# Editing a nanobody against KhpA

The target is the bacterial RNA-binding protein KhpA: MKELLHYIVEFLVDSPKEIQITEVKGEGTLILELAVKPDDIGKVIGREGQTVRAIRTILNAASGNTGKRVVLEILE

The starting binder is a nanobody (VHH): QVQLVESGGGLVQAGGSLRLSCAASGFTGSILDIHWYRQAPGKEREWVAAIFIYTGSIHYADSVKGRFTISRDNAKNTVYLQMNSLKPEDTAVYYCNVDEMDDDGELYAYWGQGTQVTVSA

Predicted starting complex, target first:
Amino acid sequence: MKELLHYIVEFLVDSPKEIQITEVKGEGTLILELAVKPDDIGKVIGREGQTVRAIRTILNAASGNTGKRVVLEILE
Amino acid sequence: QVQLVESGGGLVQAGGSLRLSCAASGFTGSILDIHWYRQAPGKEREWVAAIFIYTGSIHYADSVKGRFTISRDNAKNTVYLQMNSLKPEDTAVYYCNVDEMDDDGELYAYWGQGTQVTVSA
């Protein structure tokens, strides 16, 4: 999941070397905490939230075999 | 069932302040994040600020950093946008947006009707 998220975000941001992803496991939930350069946060969110919603859709579709819900959150 | 109600807009002179509110109700799933967007006449809607519920992290567009503050009152399920040092360029309709995920991982997006902010020179 972490590698999939990193791959997608590499194409969205201007500073891909600043991408940091942390996995935090909870009960029935996997939290992916994404950090990017502050100037790139809007690129990850996208117009009207379309980009972050598309990423979440892909991550949850890819996680279907694990039985866990995937939550993407952006760190400060 | 889901309702997002923005309030607090109005007319203010440049350099002034306004506080916007977004009251949220009727959610049955997990609220993931709450955003403020704005749309000026003749322009596309642009992202302004976000609060991410799981981590509590807060982010701002470059154009508003240092001037706007997003906050949340969990007891009232309300999000605020404190706008200071307002400029004519901040004139727009401001929208509250909430992303929700249900237990099956299905995603839903909700928008308020917007509140007008007008900043005169």

Residues are numbered sequentially along each chain, without an antibody numbering scheme. Nothing here is measured: every structure and effect is a prediction.

The site spans helices, strands and loops of KhpA. The target's helical Arg53 and Arg56 face the binder's CDR1 and CDR3, as does Arg69 on a nearby strand. The target's Glu73 to Glu76 run alongside CDR2, while its Ile45, Arg47 and Glu48 lie against the binder's framework face.

Each round edits the template, meaning the best design so far.

## The CDR loops across the site

Round 1 changes tyrosine 54 to valine in CDR2 and alanine 109 to aspartate in CDR3. Tyr54 rests against the target's Ile31 and Glu73, with a backbone hydrogen bond to the latter, and Ala109 touches target Arg53. The resulting nanobody is predicted to bind more tightly than the template, and both edits are kept.

Val54 retains only the packing against Glu73, and binder Ser57 loses a hydrogen bond to target Ile74. Asp109 forms a salt bridge with Arg53, which also gains contacts with the binder's Asn97 and Asp99. The charge pair is a plausible source of the gain, though neither edit is tested alone.

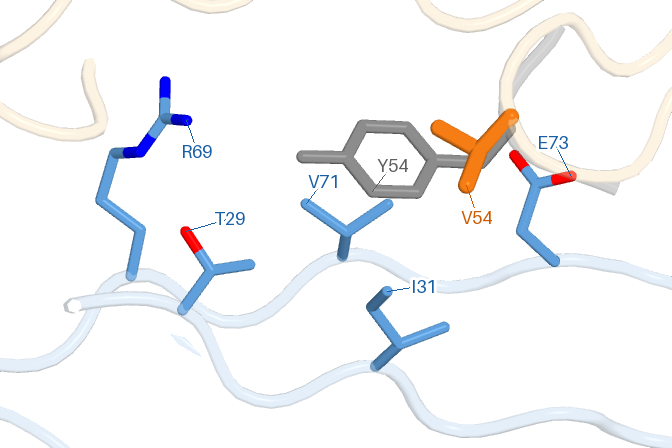
Tyrosine 54 to valine near target Ile31, Val71 and Glu73, with the old side chain gray, the new one orange and target residues blue. Only one of the repeated predictions is pictured each time, with dashes for its possible hydrogen bonds; the text goes by what most predictions agree on, which may be fewer bonds.

Round 2 makes two CDR3 edits, aspartate 102 to phenylalanine and leucine 107 to methionine. The backbone of Asp102 hydrogen-bonds to target Arg69, and Leu107 lies against target Arg56 and Thr57. The pair probably makes no difference to predicted binding, so the template stays. Met107 covers the same residues as leucine. Phe102 only grazes Arg69, but binder Asp103 gains a salt bridge to it, perhaps compensating.

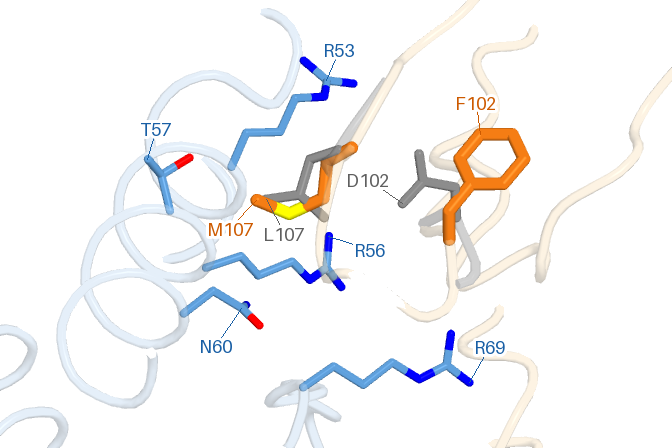
Leucine 107 to methionine and aspartate 102 to phenylalanine, with target Arg56, Thr57 and Arg69.

Round 3 changes leucine 32 to phenylalanine in CDR1 and glycine 105 to aspartate in CDR3. Leu32 nestles against the target's Arg56 and Val71, while Gly105 brushes its Asn60 and Arg69. Together, the edits give a severely compromised predicted affinity and are dropped. No reliable bound arrangement emerges. The ring may be too bulky, or the loop may need glycine's flexibility, but the two cannot be separated.

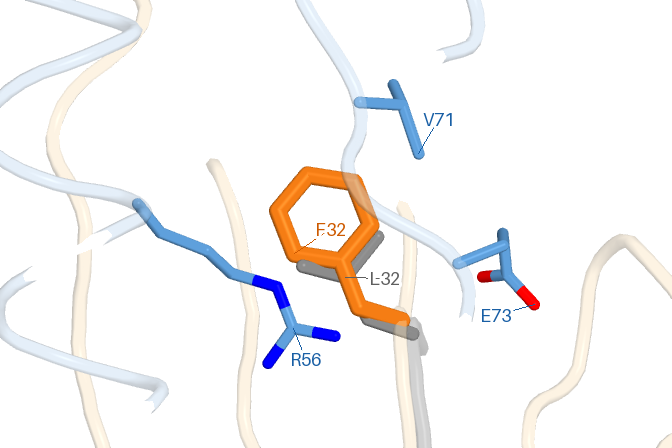
Leucine 32 to phenylalanine, with target Arg56, Val71 and Glu73.

Round 4 changes isoleucine 58 to lysine in CDR2, where the isoleucine only skims target Glu76. With this edit included, the binder is expected to outbind the template, and it becomes the new one. Lys58 also makes little contact with Glu76, while binder Val54 gains a backbone hydrogen bond to target Glu73. A positive charge may suit this acidic stretch, although no salt bridge appears.

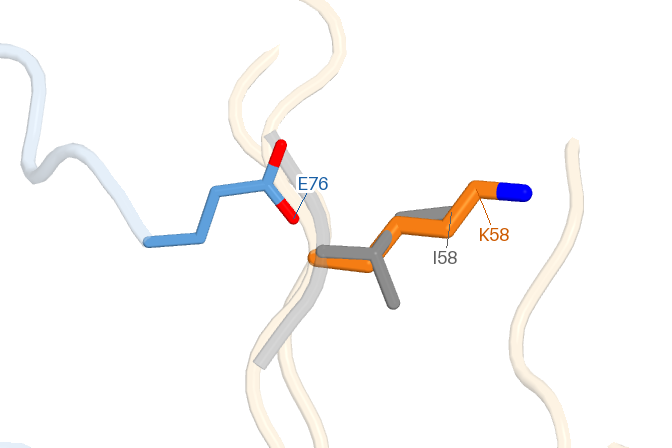
Isoleucine 58 to lysine beside target Glu76.

## Around the target's Arg69 and Glu73

Round 5 changes methionine 101 to serine in CDR3, where the methionine lies along target Arg69. With serine in place, the target is modelled as less well engaged, and the edit is discarded. Ser101 hardly reaches Arg69, and binder Leu32 loses contact with target Val71. Serine is probably too short to cover the arginine's long side chain.

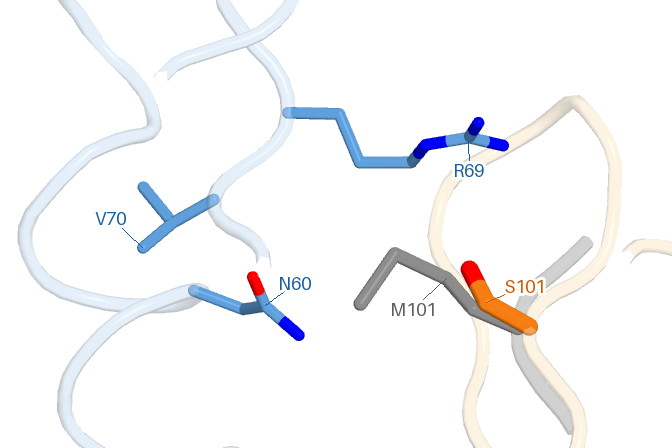
Methionine 101 to serine near target Asn60, Arg69 and Val70.

Round 6 changes threonine 55 to serine in CDR2. Thr55 hydrogen-bonds to target Glu73 through both backbone and side chain, and presses against it and target Leu75. The result is predicted to bind about as tightly as the template, which stays. Ser55 keeps the hydrogen bonds but loses the packing, suggesting that threonine's methyl group adds little.

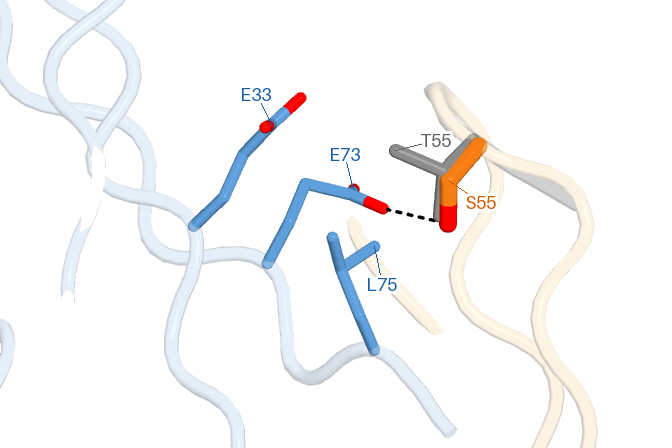
Threonine 55 to serine, with target Glu33, Glu73 and Leu75.

Round 7 returns to the binder's contact with target Arg69, changing methionine 101 to isoleucine. This likely leaves computed binding unchanged, and it is not adopted. Ile101 still packs against Arg69, and binder Ser30 gains a hydrogen bond to that arginine. Unlike serine, isoleucine seems large enough for the job.

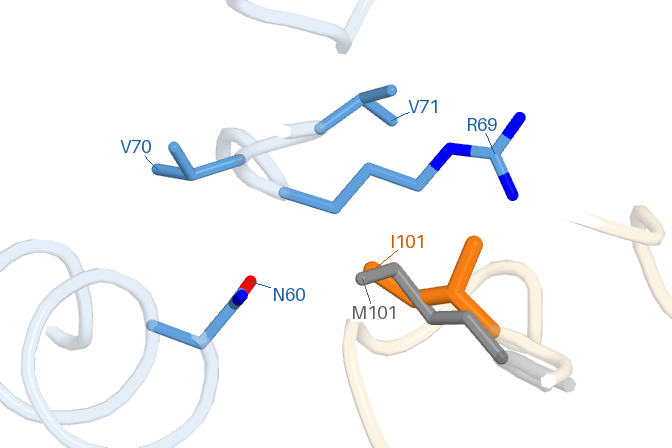
Methionine 101 to isoleucine near target Arg69, Val70 and Val71.

Round 8 pairs isoleucine 53 to valine in CDR2 with aspartate 102 to isoleucine. Binder Ile53 lightly touches target Glu73, and Asp102 has its backbone bond to target Arg69. Introduced together, the edits conserve predicted affinity, and the template stands. Val53 remains marginal to the interface, while Ile102 loses the hydrogen bond, which therefore looks dispensable.

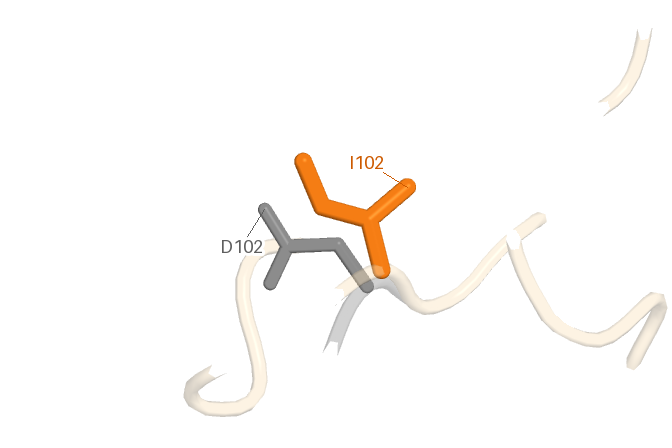
Aspartate 102 to isoleucine, with no target residue close enough to draw.

Round 9 combines phenylalanine 52 to glutamine in CDR2 with aspartate 102 to leucine. Phe52 sits against the target's Glu73 and Ile74, and Asp102 again bonds to target Arg69. Carrying both edits, the binder is expected to fall far below the template and is set aside. The modelling finds no convincing complex. Since other hydrophobic residues are tolerated at 102, losing the aromatic ring at 52 is the likelier cause, though it is not isolated.

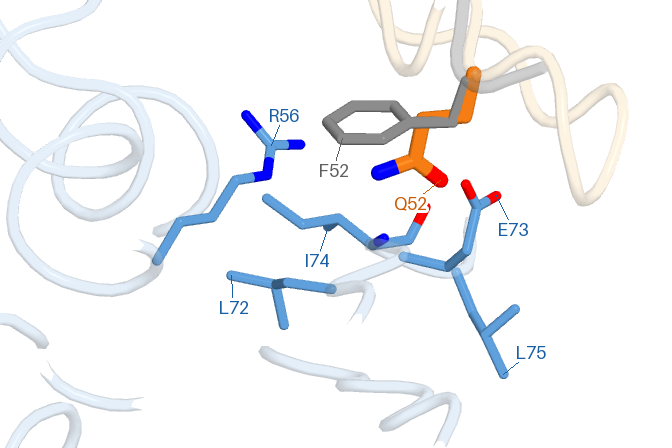
Phenylalanine 52 to glutamine, laid onto the template's pose, with target Arg56, Glu73 and Ile74.

Round 10 changes isoleucine 53 to histidine, at the binder's glancing contact with target Glu73. With histidine in place, predicted engagement is worse, so isoleucine stays. His53 is just as peripheral, and binder Ser30 gains a hydrogen bond to target Arg69, so the contacts do not explain the loss. CDR2 may hold its shape better with an aliphatic residue here.

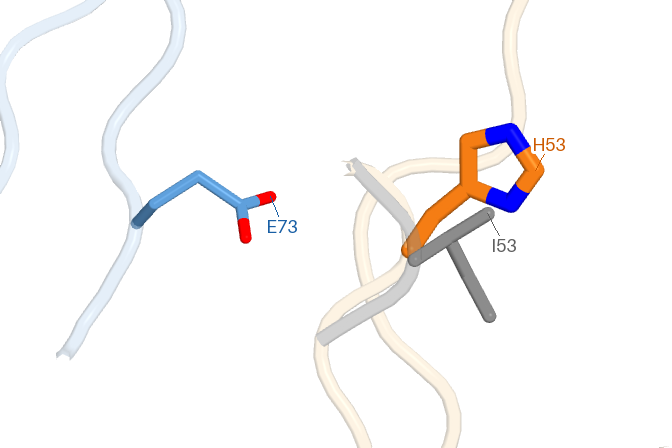
Isoleucine 53 to histidine beside target Glu73.

## The arginine-bearing helix and the neighbouring strands

Round 11 changes aspartate 99 to asparagine in CDR3. Asp99 packs against target Arg53 and forms salt bridges with both it and target Arg56. The edited nanobody is a tighter predicted binder and becomes the template.

Asn99 keeps the packing but gives up both salt bridges, and binder Asn97 loses its hydrogen bond to Arg53. The contacts alone do not account for a gain. The binder's Asp33 and Asp109 already pair with these arginines, so a neutral amide may relieve crowding of negative charge or cost less to remove from water.

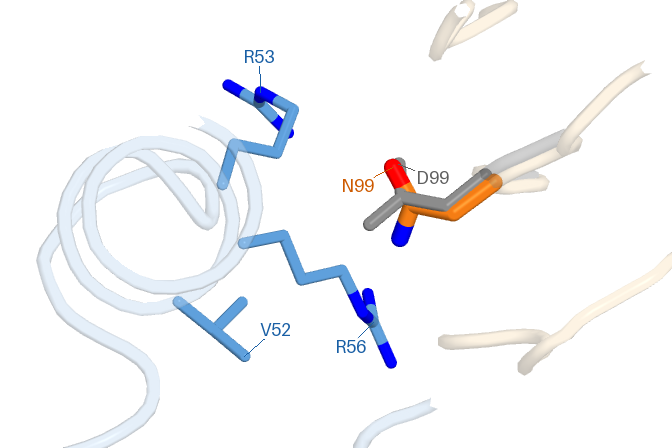
Aspartate 99 to asparagine, with target Val52, Arg53 and Arg56.

Round 12 changes serine 30 to tyrosine in CDR1 and methionine 101 to glutamine. In this template Ser30 just reaches target Arg69, and Met101 rests on it. The pair probably has no net effect on modelled binding and is not kept.

Both new side chains pack against Arg69, Gln101 also hydrogen-bonds to it, and the backbone of binder Gly105 bonds to target Asn60. These gains may be offset, since binder Leu32 loses target Val71 and Asp102 loses its bond to Arg69.

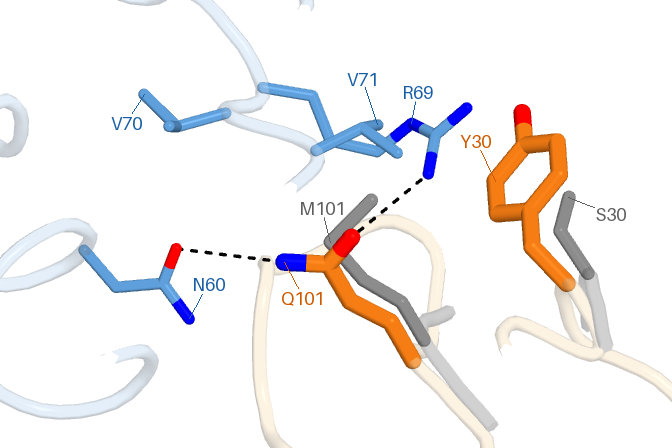
Methionine 101 to glutamine and serine 30 to tyrosine, with target Asn60, Arg69 and Val71.

Round 13 tries threonine 55 to serine on the newer template, where Thr55 still contacts the target's Glu73 and Leu75. Predicted affinity is conserved, and threonine stays. Again the packing goes and the hydrogen bonds to Glu73 survive, which may be all that is needed.

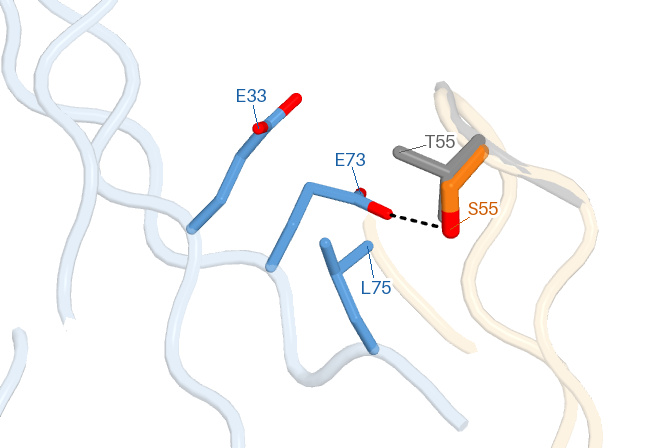
Threonine 55 to serine beside target Glu33, Glu73 and Leu75.

Round 14 joins threonine 55 to serine with tyrosine 108 to phenylalanine in CDR3. Thr55 has the same partners, while Tyr108 makes no lasting target contact. With both included, the binder is expected to track the template closely and does not replace it. Ser55 behaves as before and Phe108 stays clear of the target, so the tyrosine hydroxyl appears unimportant.

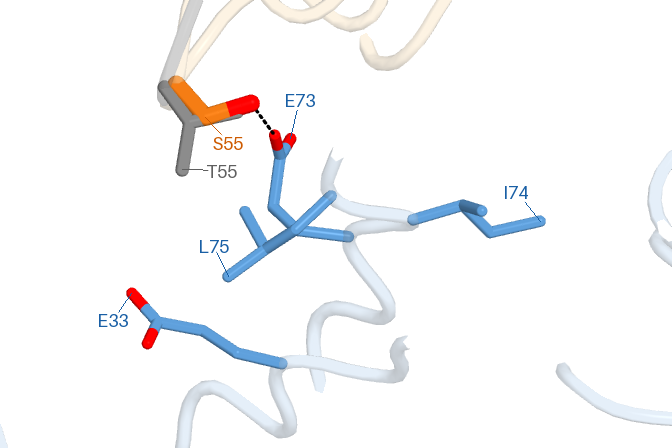
Threonine 55 to serine, with target Glu73, Ile74 and Leu75.

Round 15 changes aspartate 109 to proline, at the binder's salt bridge with target Arg53. With proline in place, the target is predicted to be held less well, and the edit is rejected. Pro109 still touches Arg53 but cannot pair with its charge, and a hydrogen bond gained between binder Ser30 and target Arg69 does not make up for it. This supports a role for the salt bridge, though proline may also strain the loop.

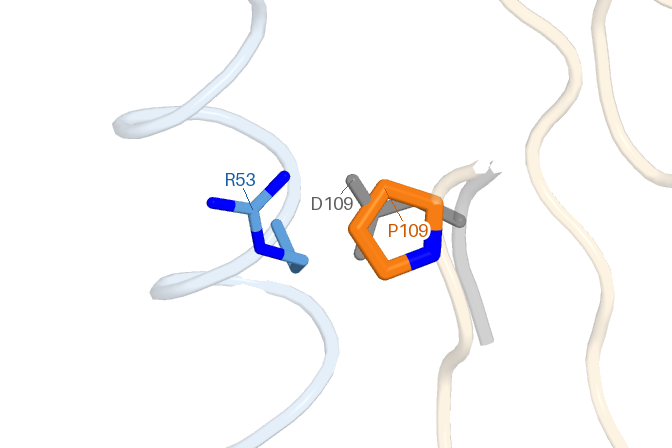
Aspartate 109 to proline beside target Arg53.

Round 16 changes valine 54 to isoleucine. Val54 touches target Glu73 and bonds to it through the backbone. The variant is computed to be as tight a binder as the template, which remains. Ile54 keeps the packing without the hydrogen bond, suggesting that either branched side chain fits.

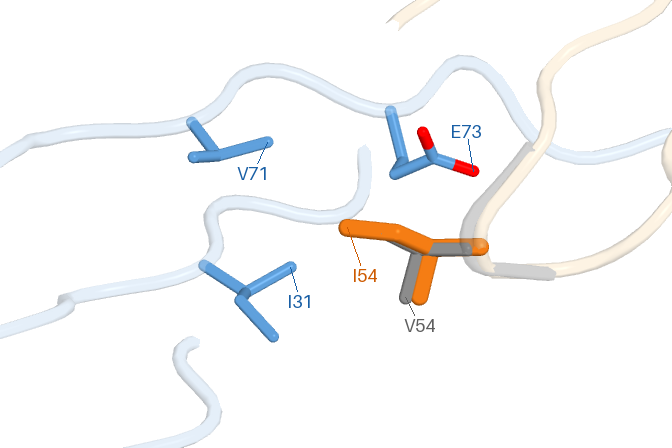
Valine 54 to isoleucine, with target Ile31, Val71 and Glu73.

Round 17 changes leucine 107 to glycine, where the leucine leans on the target's Arg56 and Thr57. This is predicted to improve binding, and the variant becomes the template. Gly107 has no persistent target contact, but binder Asn99 gains a hydrogen bond to target Arg53, and Ser30 gains one to target Arg69. Removing a bulky side chain, which methionine did not do, may let CDR3 settle more favorably.

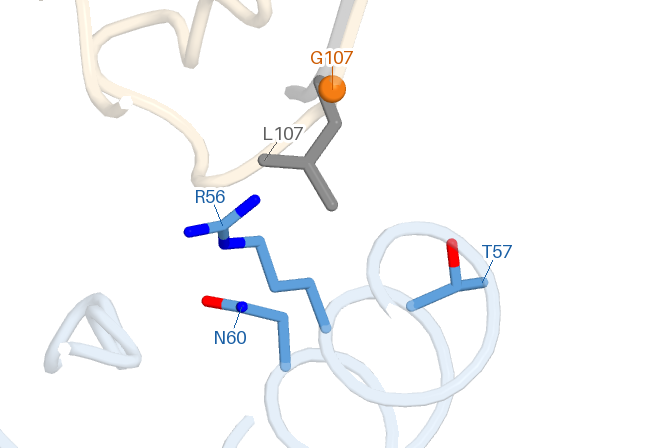
Leucine 107 to glycine near target Arg56, Thr57 and Asn60.

Round 18 introduces threonine 55 to serine into this template, where Thr55 still meets the target's Glu73 and Leu75. Expected affinity holds steady, and threonine is retained. Ser55 once more loses the packing and keeps the bonds to Glu73, consistent with the hydroxyl mattering more than the methyl.

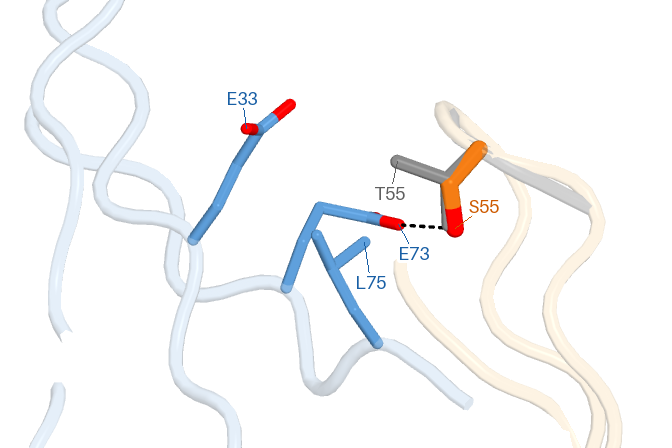
Threonine 55 to serine near target Glu33, Glu73 and Leu75.

Round 19 changes asparagine 99 to serine. Asn99 now both packs against and hydrogen-bonds to target Arg53. With serine included, the binder is predicted to underperform the template, so asparagine stays. Ser99 only brushes the target's Arg53 and Arg56. Neutrality alone seems insufficient, as the side chain probably must also reach Arg53.

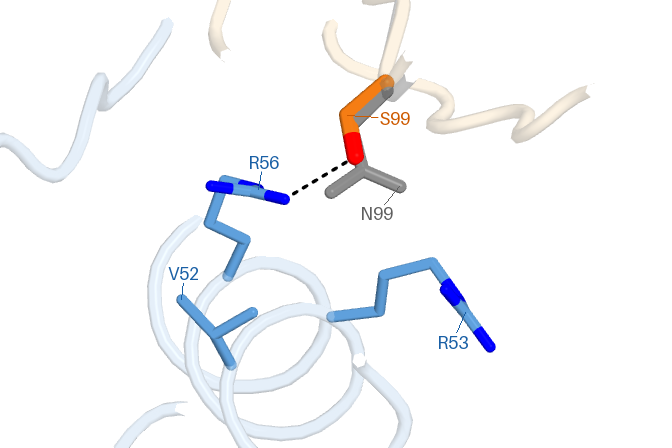
Asparagine 99 to serine, with target Val52, Arg53 and Arg56.

## What KhpA wants from a binder

The best design overall comes from round 17: QVQLVESGGGLVQAGGSLRLSCAASGFTGSILDIHWYRQAPGKEREWVAAIFIVTGSKHYADSVKGRFTISRDNAKNTVYLQMNSLKPEDTAVYYCNVNEMDDDGEGYDYWGQGTQVTVSA

It carries Val54, Lys58, Asn99, Gly107 and Asp109. It is predicted to bind far better than the starting nanobody, with a confidently modelled interface.

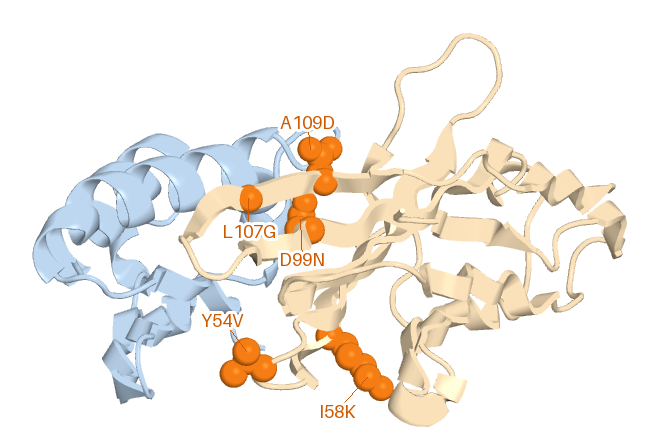
The whole final complex, with the target pale blue, the binder pale orange and the side chains that differ from the start as orange spheres.

Around the target's Arg53 and Arg56, the predictions favor selective charge pairing: aspartate at binder position 109, a neutral amide at 99 and glycine at 107. Binder Asp33 also pairs with Arg56, though it is never varied. Against target Arg69, they favor a side chain at 101 large enough to pack, such as methionine or isoleucine, while 102 is permissive.

Along the target's Glu73 to Glu76, they favor a hydroxyl-bearing residue at binder position 55, valine or isoleucine at 53 and 54, and lysine at 58. Binder His59 and the framework contacts of Tyr37, Glu44, Trp47 and Trp111 are present in both the starting and final designs but go untested.

The predictions argue against serine at 99 or 101, histidine at 53 and proline at 109. They also favor keeping the binder's Leu32, Phe52 and Gly105, with the caution that each is changed only alongside another edit.